# Edits to a nanobody directed at a Variovorax HNH endonuclease

The target was an HNH endonuclease from an unclassified Variovorax, possibly a single domain of it.

Target: MRASQFKIQFLRRRAFAAQDGLCYYCLQPMGRHVTAEHLVARADGGRNTRSNIVAACRRCSASRHALFPAEAPDPETYQAFVLLMRKAGLWPIERP

Starting nanobody (VHH), numbered sequentially: QVQLVESGGGSAQPGGSLRLSCAVSGSIENILAIGWFRQAPGKQRELVARIDIFGISTNYADSVKGRFTISRDNGWNTVYLQSNSLKPEDSAVYYCNVIRPDLRSLSLEDYWGQGTQVTVSS

The predicted pose of the binder on its target:
């Protein structure tokens, strides 16, 4: 395992704990499929730091790009959008 | 832009069935949900059934649960409402509805078809 992958996994686990096991985007409890998300993308100069890494569920992480393939919204904008969808009853409830 | 064309309406006897279709065209890559609403004379438009883009979460009005089924094809090109055990109170104009995002205003945009009449004899 590369040192950079090990650091990202560490930061992801710290984020998971800091978020009380809730997804950064949908605020629902996460199961086994937790991803690390850069708040500022690497292409925009984002680094692997505690302030820049959050934990998100696979559905939210994947859907950010799948729903907006031309230009995915930044994570903070997508978080607001997911919460809007949840309030409107349009966001899937976590399933076993 | 999304264009919606409903079909499959008509007359039915009580206990009968109809299959409504909604042909969806235009910019479908950002569709968040597709649903059916209905409006009877003198009543407000009400949700009948809705399915999200993931195909996992569905909502049905209590009055149609167990009788109506919403479904879609693989590309969201067509959405169906299989309406079984029809009752006179199901008589209404049925509208297809699509919800798309507007990320600039952080809002949801509704698109509607022109509607298709369903009439169940008493």
């Amino acid at each position: 395992m590369r040192a950079s992958q090990f650091k990202i996994q560490f930061l992801r686990r710290r984020a998971f704990a800091a978020q009380d096991g809730l997804c950064y985007y949908c605020l629902q409890p996460m199961g086994r499929h937790v991803t690390a998300e850069h708040l500022v993308a690497r292409a925009d100069g984002g680094r692997n730091t505690r302030s820049n890494i959050v934990a998100a569920c696979r559905r939210c992480s994947a859907s950010r790009h799948a729903l907006f393939p031309a230009e995915a919204p930044d994570p903070e904008t997508y978080q607001a959008f997911v919460l809007l969808m949840r309030k409107a009853g349009l966001w899937p409830i976590e399933r076993p | 832009q999304v264009q919606l064309v409903e079909s499959g309406g008509g007359s039915a006897q009580p206990g009968g069935s109809l299959r409504l279709s909604c042909a969806v065209s235009g910019s479908i890559e950002n569709i968040l949900a597709i649903g059916w609403f209905r409006q009877a004379p003198g009543k407000q438009r009400e949700l009948v059934a809705r399915i999200d883009i993931f195909g996992i979460s569905t909502n049905y009005a209590d009055s149609v649960k167990g009788r109506f089924t919403i479904s879609r094809d693989n590309g969201w090109n067509t959405v169906y409402l299989q309406s079984n055990s029809l009752k006179p109170e199901d008589s209404a104009v049925y509208y297809c509805n699509v919800i798309r995002p507007d990320l600039r205003s952080l809002s949801l945009e509704d698109y509607w078809g022109q509607g298709t009449q369903v009439t169940v004899s008493s």

All structures and effects on binding reported here were predicted by computation, not measured in a laboratory.

## Variant 1

In the E29Y/L32R/P101Y variant, predicted recognition of the target was far poorer than in the starting design, the initial reference. No reliable pose emerged. Binder L32 (CDR1) had rested against target F81 and M85, and P101 (CDR3) against target F68 and F81. Charge or bulk may have disturbed this nonpolar patch; E29 had made no steady contact.

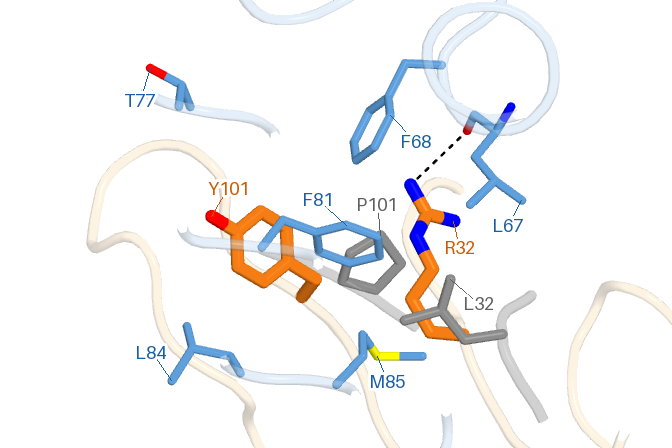
L32R and P101Y near target F68, F81 and M85, with old side chains gray, new ones orange and target residues blue. These views use one predicted model apiece and draw its polar contacts as dashes; the description keeps to bonds found in a majority of the models.

## Variant 2

For predicted binding, D52N/F54Q/I56F was strongly detrimental, and the placement became uncertain. Within CDR2, D52 and I56 had only grazed the target, whereas F54 had lain against target R59, S63, W91 and P92. Polar glutamine was plausibly a poor substitute beside the tryptophan and proline rings.

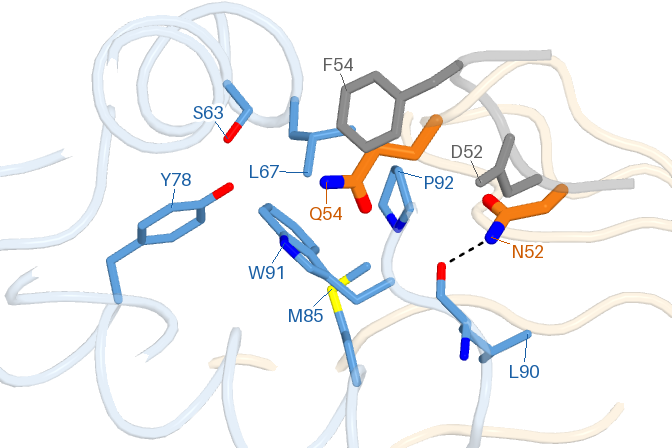
F54Q and D52N near target S63, W91 and P92.

## Variant 3

D52Q/I99V/P101I/S107D gave what was likely a far poorer binder than the reference. Binder I99 had contacted target L90, and S107 had brushed target L84. Shortening one and charging the other might have weakened nonpolar contact, but without a dependable pose no edit could be singled out.

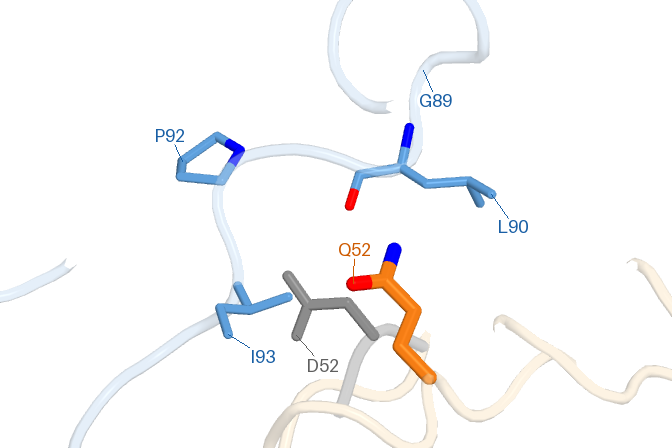
D52Q near target G89, L90 and P92.

## Variant 4

With N30Y/A33G/R50K/S107H, predicted affinity fell. Binder N30 had hydrogen-bonded to the backbone of target L67, and R50 had leaned on target L90; the other two positions were marginal. The new pose was too uncertain to show which interactions survived.

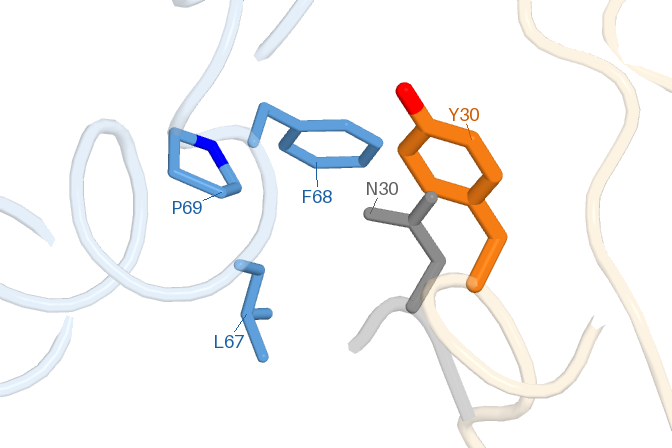
N30Y near target L67, F68 and P69.

## Variant 5

Next to the reference, the E29S/D52N/L103F/E109Y variant was predicted to bind worse. Of these binder positions, only L103 had made substantial contact, with target F68, P73 and F81. Phenylalanine preserved its nonpolar character, and no trustworthy pose was available to explain the decline.

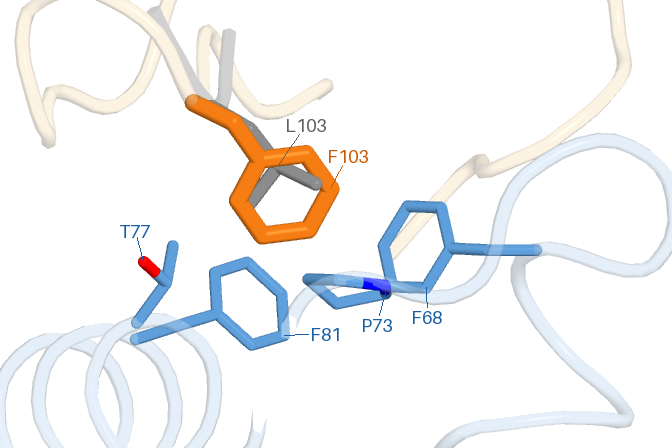
L103F near target F68, P73 and F81.

## Variant 6

The modelled N30Y/F54V/S57K complex held together far less tightly than the reference and had no settled geometry. Valine may have been too short to replace binder F54 against target W91 and P92. However, the hydrogen-bonding N30 was also replaced, and a charge was added at the previously unengaged position 57.

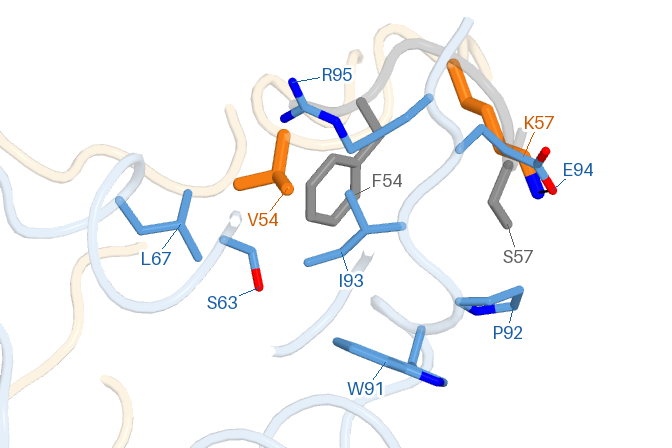
F54V and S57K near target W91, P92 and E94.

## Variant 7

In the N30F/I99R/L108I variant, computed recognition was much poorer, with no credible pose. Binder I99 and L108 had met target L90 and L84, respectively. Arginine brought charge to a leucine contact, while phenylalanine at 30 had no side-chain group for hydrogen bonding; either could have contributed.

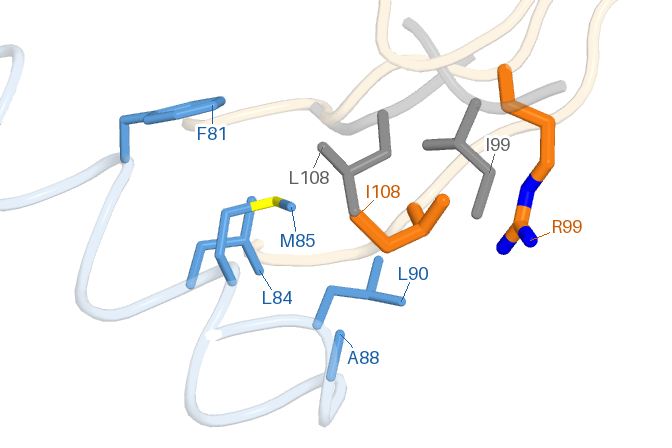
L108I and I99R near target L84, M85 and L90.

## Variant 8

As far as predicted binding went, N30S/L32I/S107N was about neutral, and the reference was kept. Binder S30 preserved the hydrogen bond to target L67, I32 added L67 to its contacts with F81 and M85, and N107 still only skimmed L84. Binder E29 and S57 newly reached target P69 and P92. Conserving each side chain's character apparently sufficed to maintain the interface.

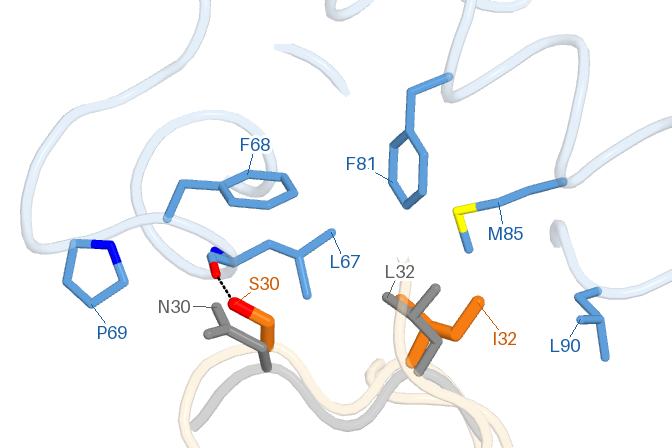
L32I and N30S near target L67, F81 and M85.

## Variant 9

S57P/P101I/L103W yielded what was likely a far better binder, and it became the reference. In CDR3, W103 kept target F68, P73 and F81 and added T77, suggesting that the broad indole covered this aromatic patch more fully. Binder I101 retained target F81, while P57 made no steady contact. Binder I53 gained target F81 and F54 gained L67, although the N30 hydrogen bond disappeared. No edit earned sole credit, and P101I had also appeared in the unfavorable variant 3.

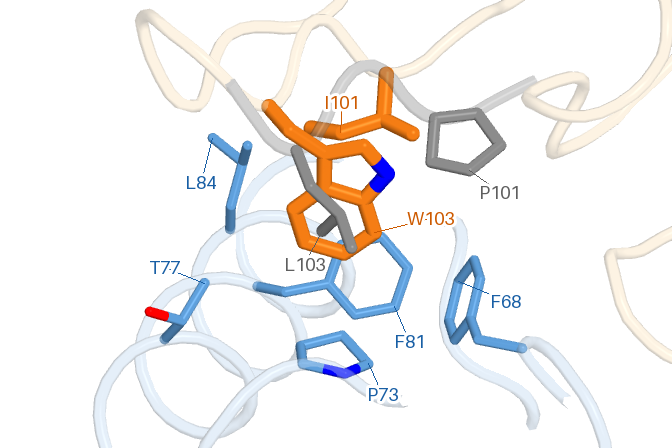
L103W and P101I near target F68, P73, T77 and F81.

## Variant 10

Once the binder carried R50H/F54E/L106Y/L108I, its predicted affinity fell steeply and its pose was unresolved. Glutamate at 54 might have paired with target R59, but it also brought charge toward L67, W91 and P92, probably at a cost. Binder contacts from R50 to target L90, L106 to A80 and F81, and L108 to L84 were also at stake.

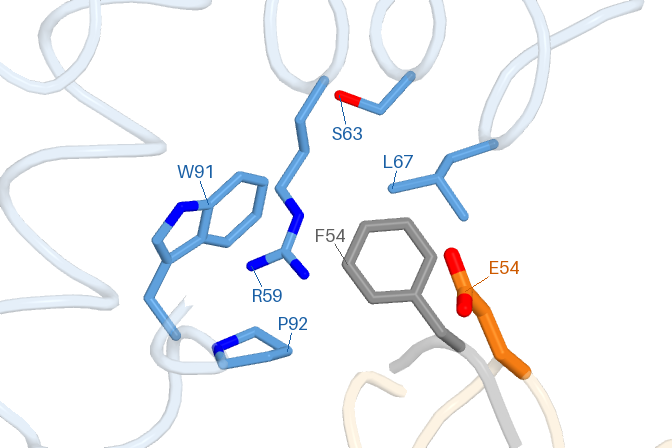
F54E, overlaid on the earlier design's pose, near target R59, W91 and P92.

## Variant 11

Relative to the reference, the R50V/I101M/L108I variant bound far worse in the prediction. The original binder residues had touched target L90, F81 and L84, respectively. All replacements were nonpolar, hinting that length and branching also mattered, though no firm pose supported this.

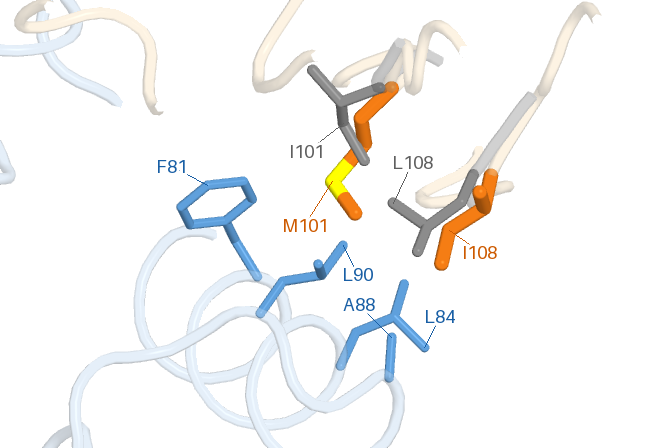
I101M and L108I near target F81, L84 and L90.

## Variant 12

The L32V/D52S/F54I/I56T complex was predicted to bind more tightly, and this variant became the reference. Binder D52 had contacted target P92; S52 instead lay against L90 and hydrogen-bonded to its backbone. A small, uncharged residue may have let CDR2 settle closer, since binder P57 gained target W91 and T56 lightly touched L90 through P92.

Binder I54 kept target R59, W91 and P92 but gave up S63 and L67, while V32 kept F81 and M85. Elsewhere, binder A33 gained target L90 and L108 gained M85, whereas I53 lost F81 and M85 and I99 loosened from L90. The benefit belonged to the edits jointly.

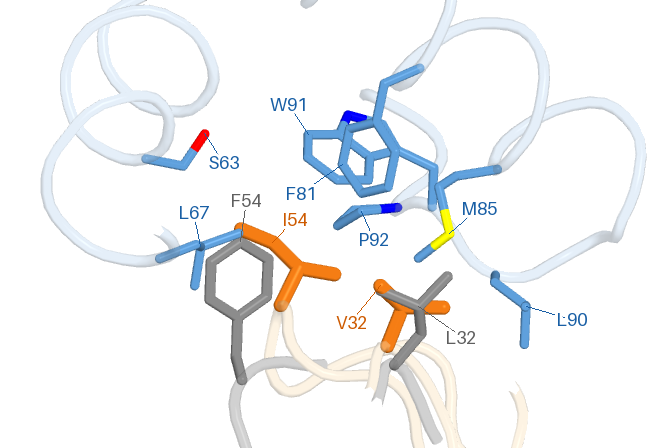
F54I and L32V near target F81, M85, W91 and P92.

## Variant 13

In the I54F/N59S/I101D variant, predicted recognition was far poorer, and no clear pose was found. Phenylalanine at 54 had been accommodated before, so suspicion fell on the other edits. Binder D101 placed a charge where isoleucine had met target F68 and F81, and S59 may have been too short to reproduce N59's hydrogen bond to the target G89 backbone.

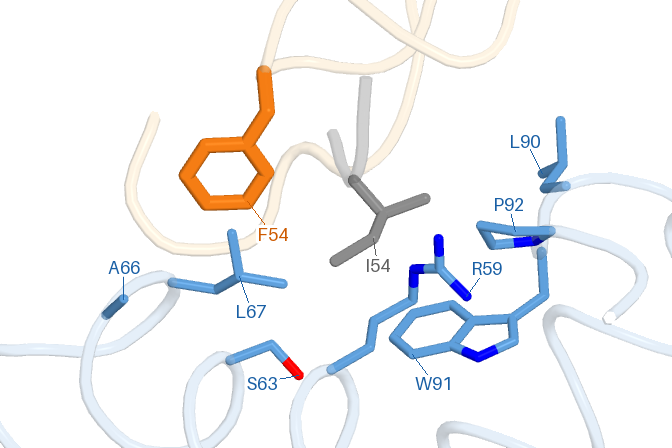
I54F, overlaid on the earlier design's pose, near target R59, W91 and P92.

## Variant 14

For modelled binding, V32A/A33L/S52A was highly detrimental and left the placement in doubt. In the binder, A32 offered less surface to target F81 and M85, L33 may have crowded target L90, and A52 lacked serine's hydroxyl.

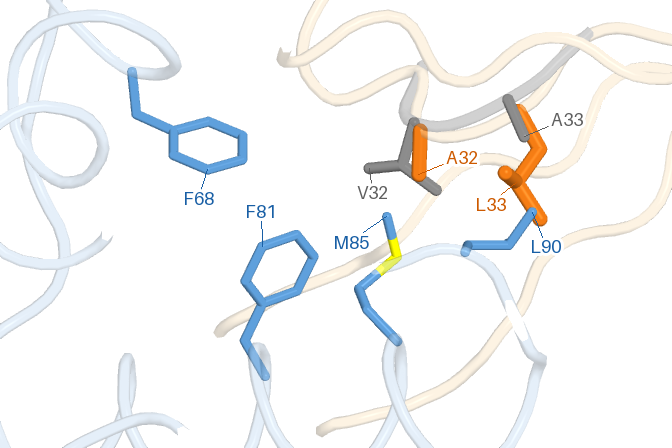
A33L and V32A, overlaid on the earlier design's pose, near target F81, M85 and L90.

## Variant 15

E29R/S52T/T56S produced a binder likely on par with the reference, which was retained. Binder T52 stayed against target L90 without the hydrogen bond, suggesting that this bond was dispensable here. Binder S56 remained peripheral, R29 grazed target E71, and I53 gained target F68.

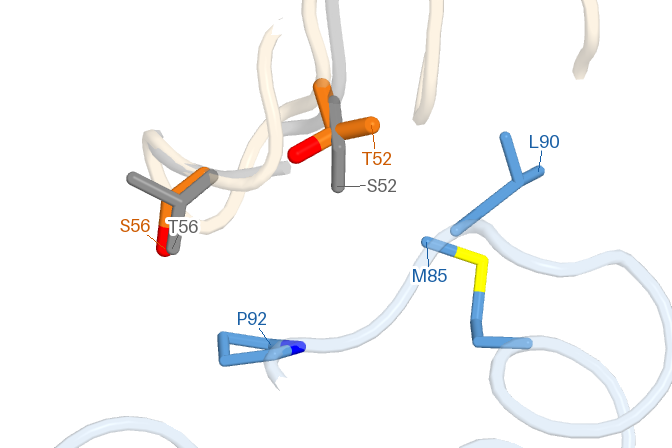
S52T and T56S near target L90 and P92.

## Variant 16

With E29D/I101L/W103R/L108S, predicted affinity dropped sharply. Binder R103 kept only target F68, losing P73, T77 and F81, and S108 lost L84 and M85. Binder L101 traded target F68 for L84 and M85 while keeping F81, and D29 stayed unengaged. Binder I54 exchanged target R59 for L67, and L106 gained F81. These gains apparently could not offset replacing two hydrophobic CDR3 residues with polar ones.

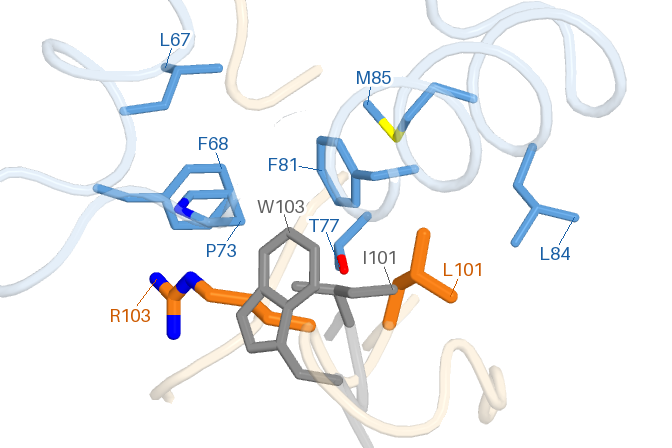
W103R and I101L near target F68, P73, F81 and L84.

## Variant 17

Compared with the reference, the A33T/I54Y/P57R/I99V variant was predicted to bind far worse, with no convincing pose. Binder A33, I54 and P57 had fitted around target L90, W91 and P92, while I99 had made only slight contact. Larger, more polar replacements at the first three positions may have overfilled this region.

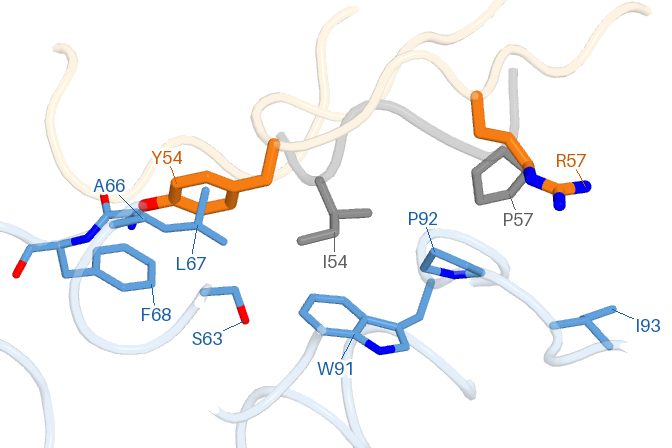
I54Y and P57R, overlaid on the earlier design's pose, near target L67, W91 and P92.

## Final design

Variant 12 was the best overall, carrying L32V, D52S, F54I, I56T, S57P, P101I and L103W. It was predicted to bind far better than the starting design, with a confidently modelled interface.

Final sequence: QVQLVESGGGSAQPGGSLRLSCAVSGSIENIVAIGWFRQAPGKQRELVARISIIGTPTNYADSVKGRFTISRDNGWNTVYLQSNSLKPEDSAVYYCNVIRIDWRSLSLEDYWGQGTQVTVSS

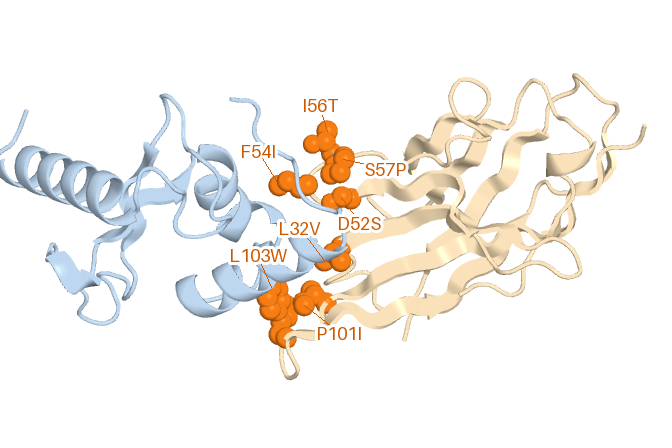
The final complex, with the target pale blue, the binder pale orange and side chains differing from the start as orange spheres.

## What the predictions favored

The predictions favored hydrophobic cover over target F68, P73, F81 and the helical face bearing T77, A80, L84 and M85. The binder supplied this through tryptophan at 103, isoleucine at 101, leucines at 106 and 108, and a medium-sized aliphatic residue at 32, with I53 against target L67.

Around the target's G89–P92 loop, they favored binder A33, R50 and P57, serine or threonine at 52, isoleucine or phenylalanine at 54, and N59 as a hydrogen-bond partner for the backbone. Peripheral binder positions 29 and 56 accepted some variation.

Disfavored variants often put charged or polar groups at binder positions 32, 54, 101, 103 or 108, or enlarged residue 33. Even the conservative L108I appeared only in much poorer predictions. Because every variant combined several edits, these preferences remained inferences about individual positions.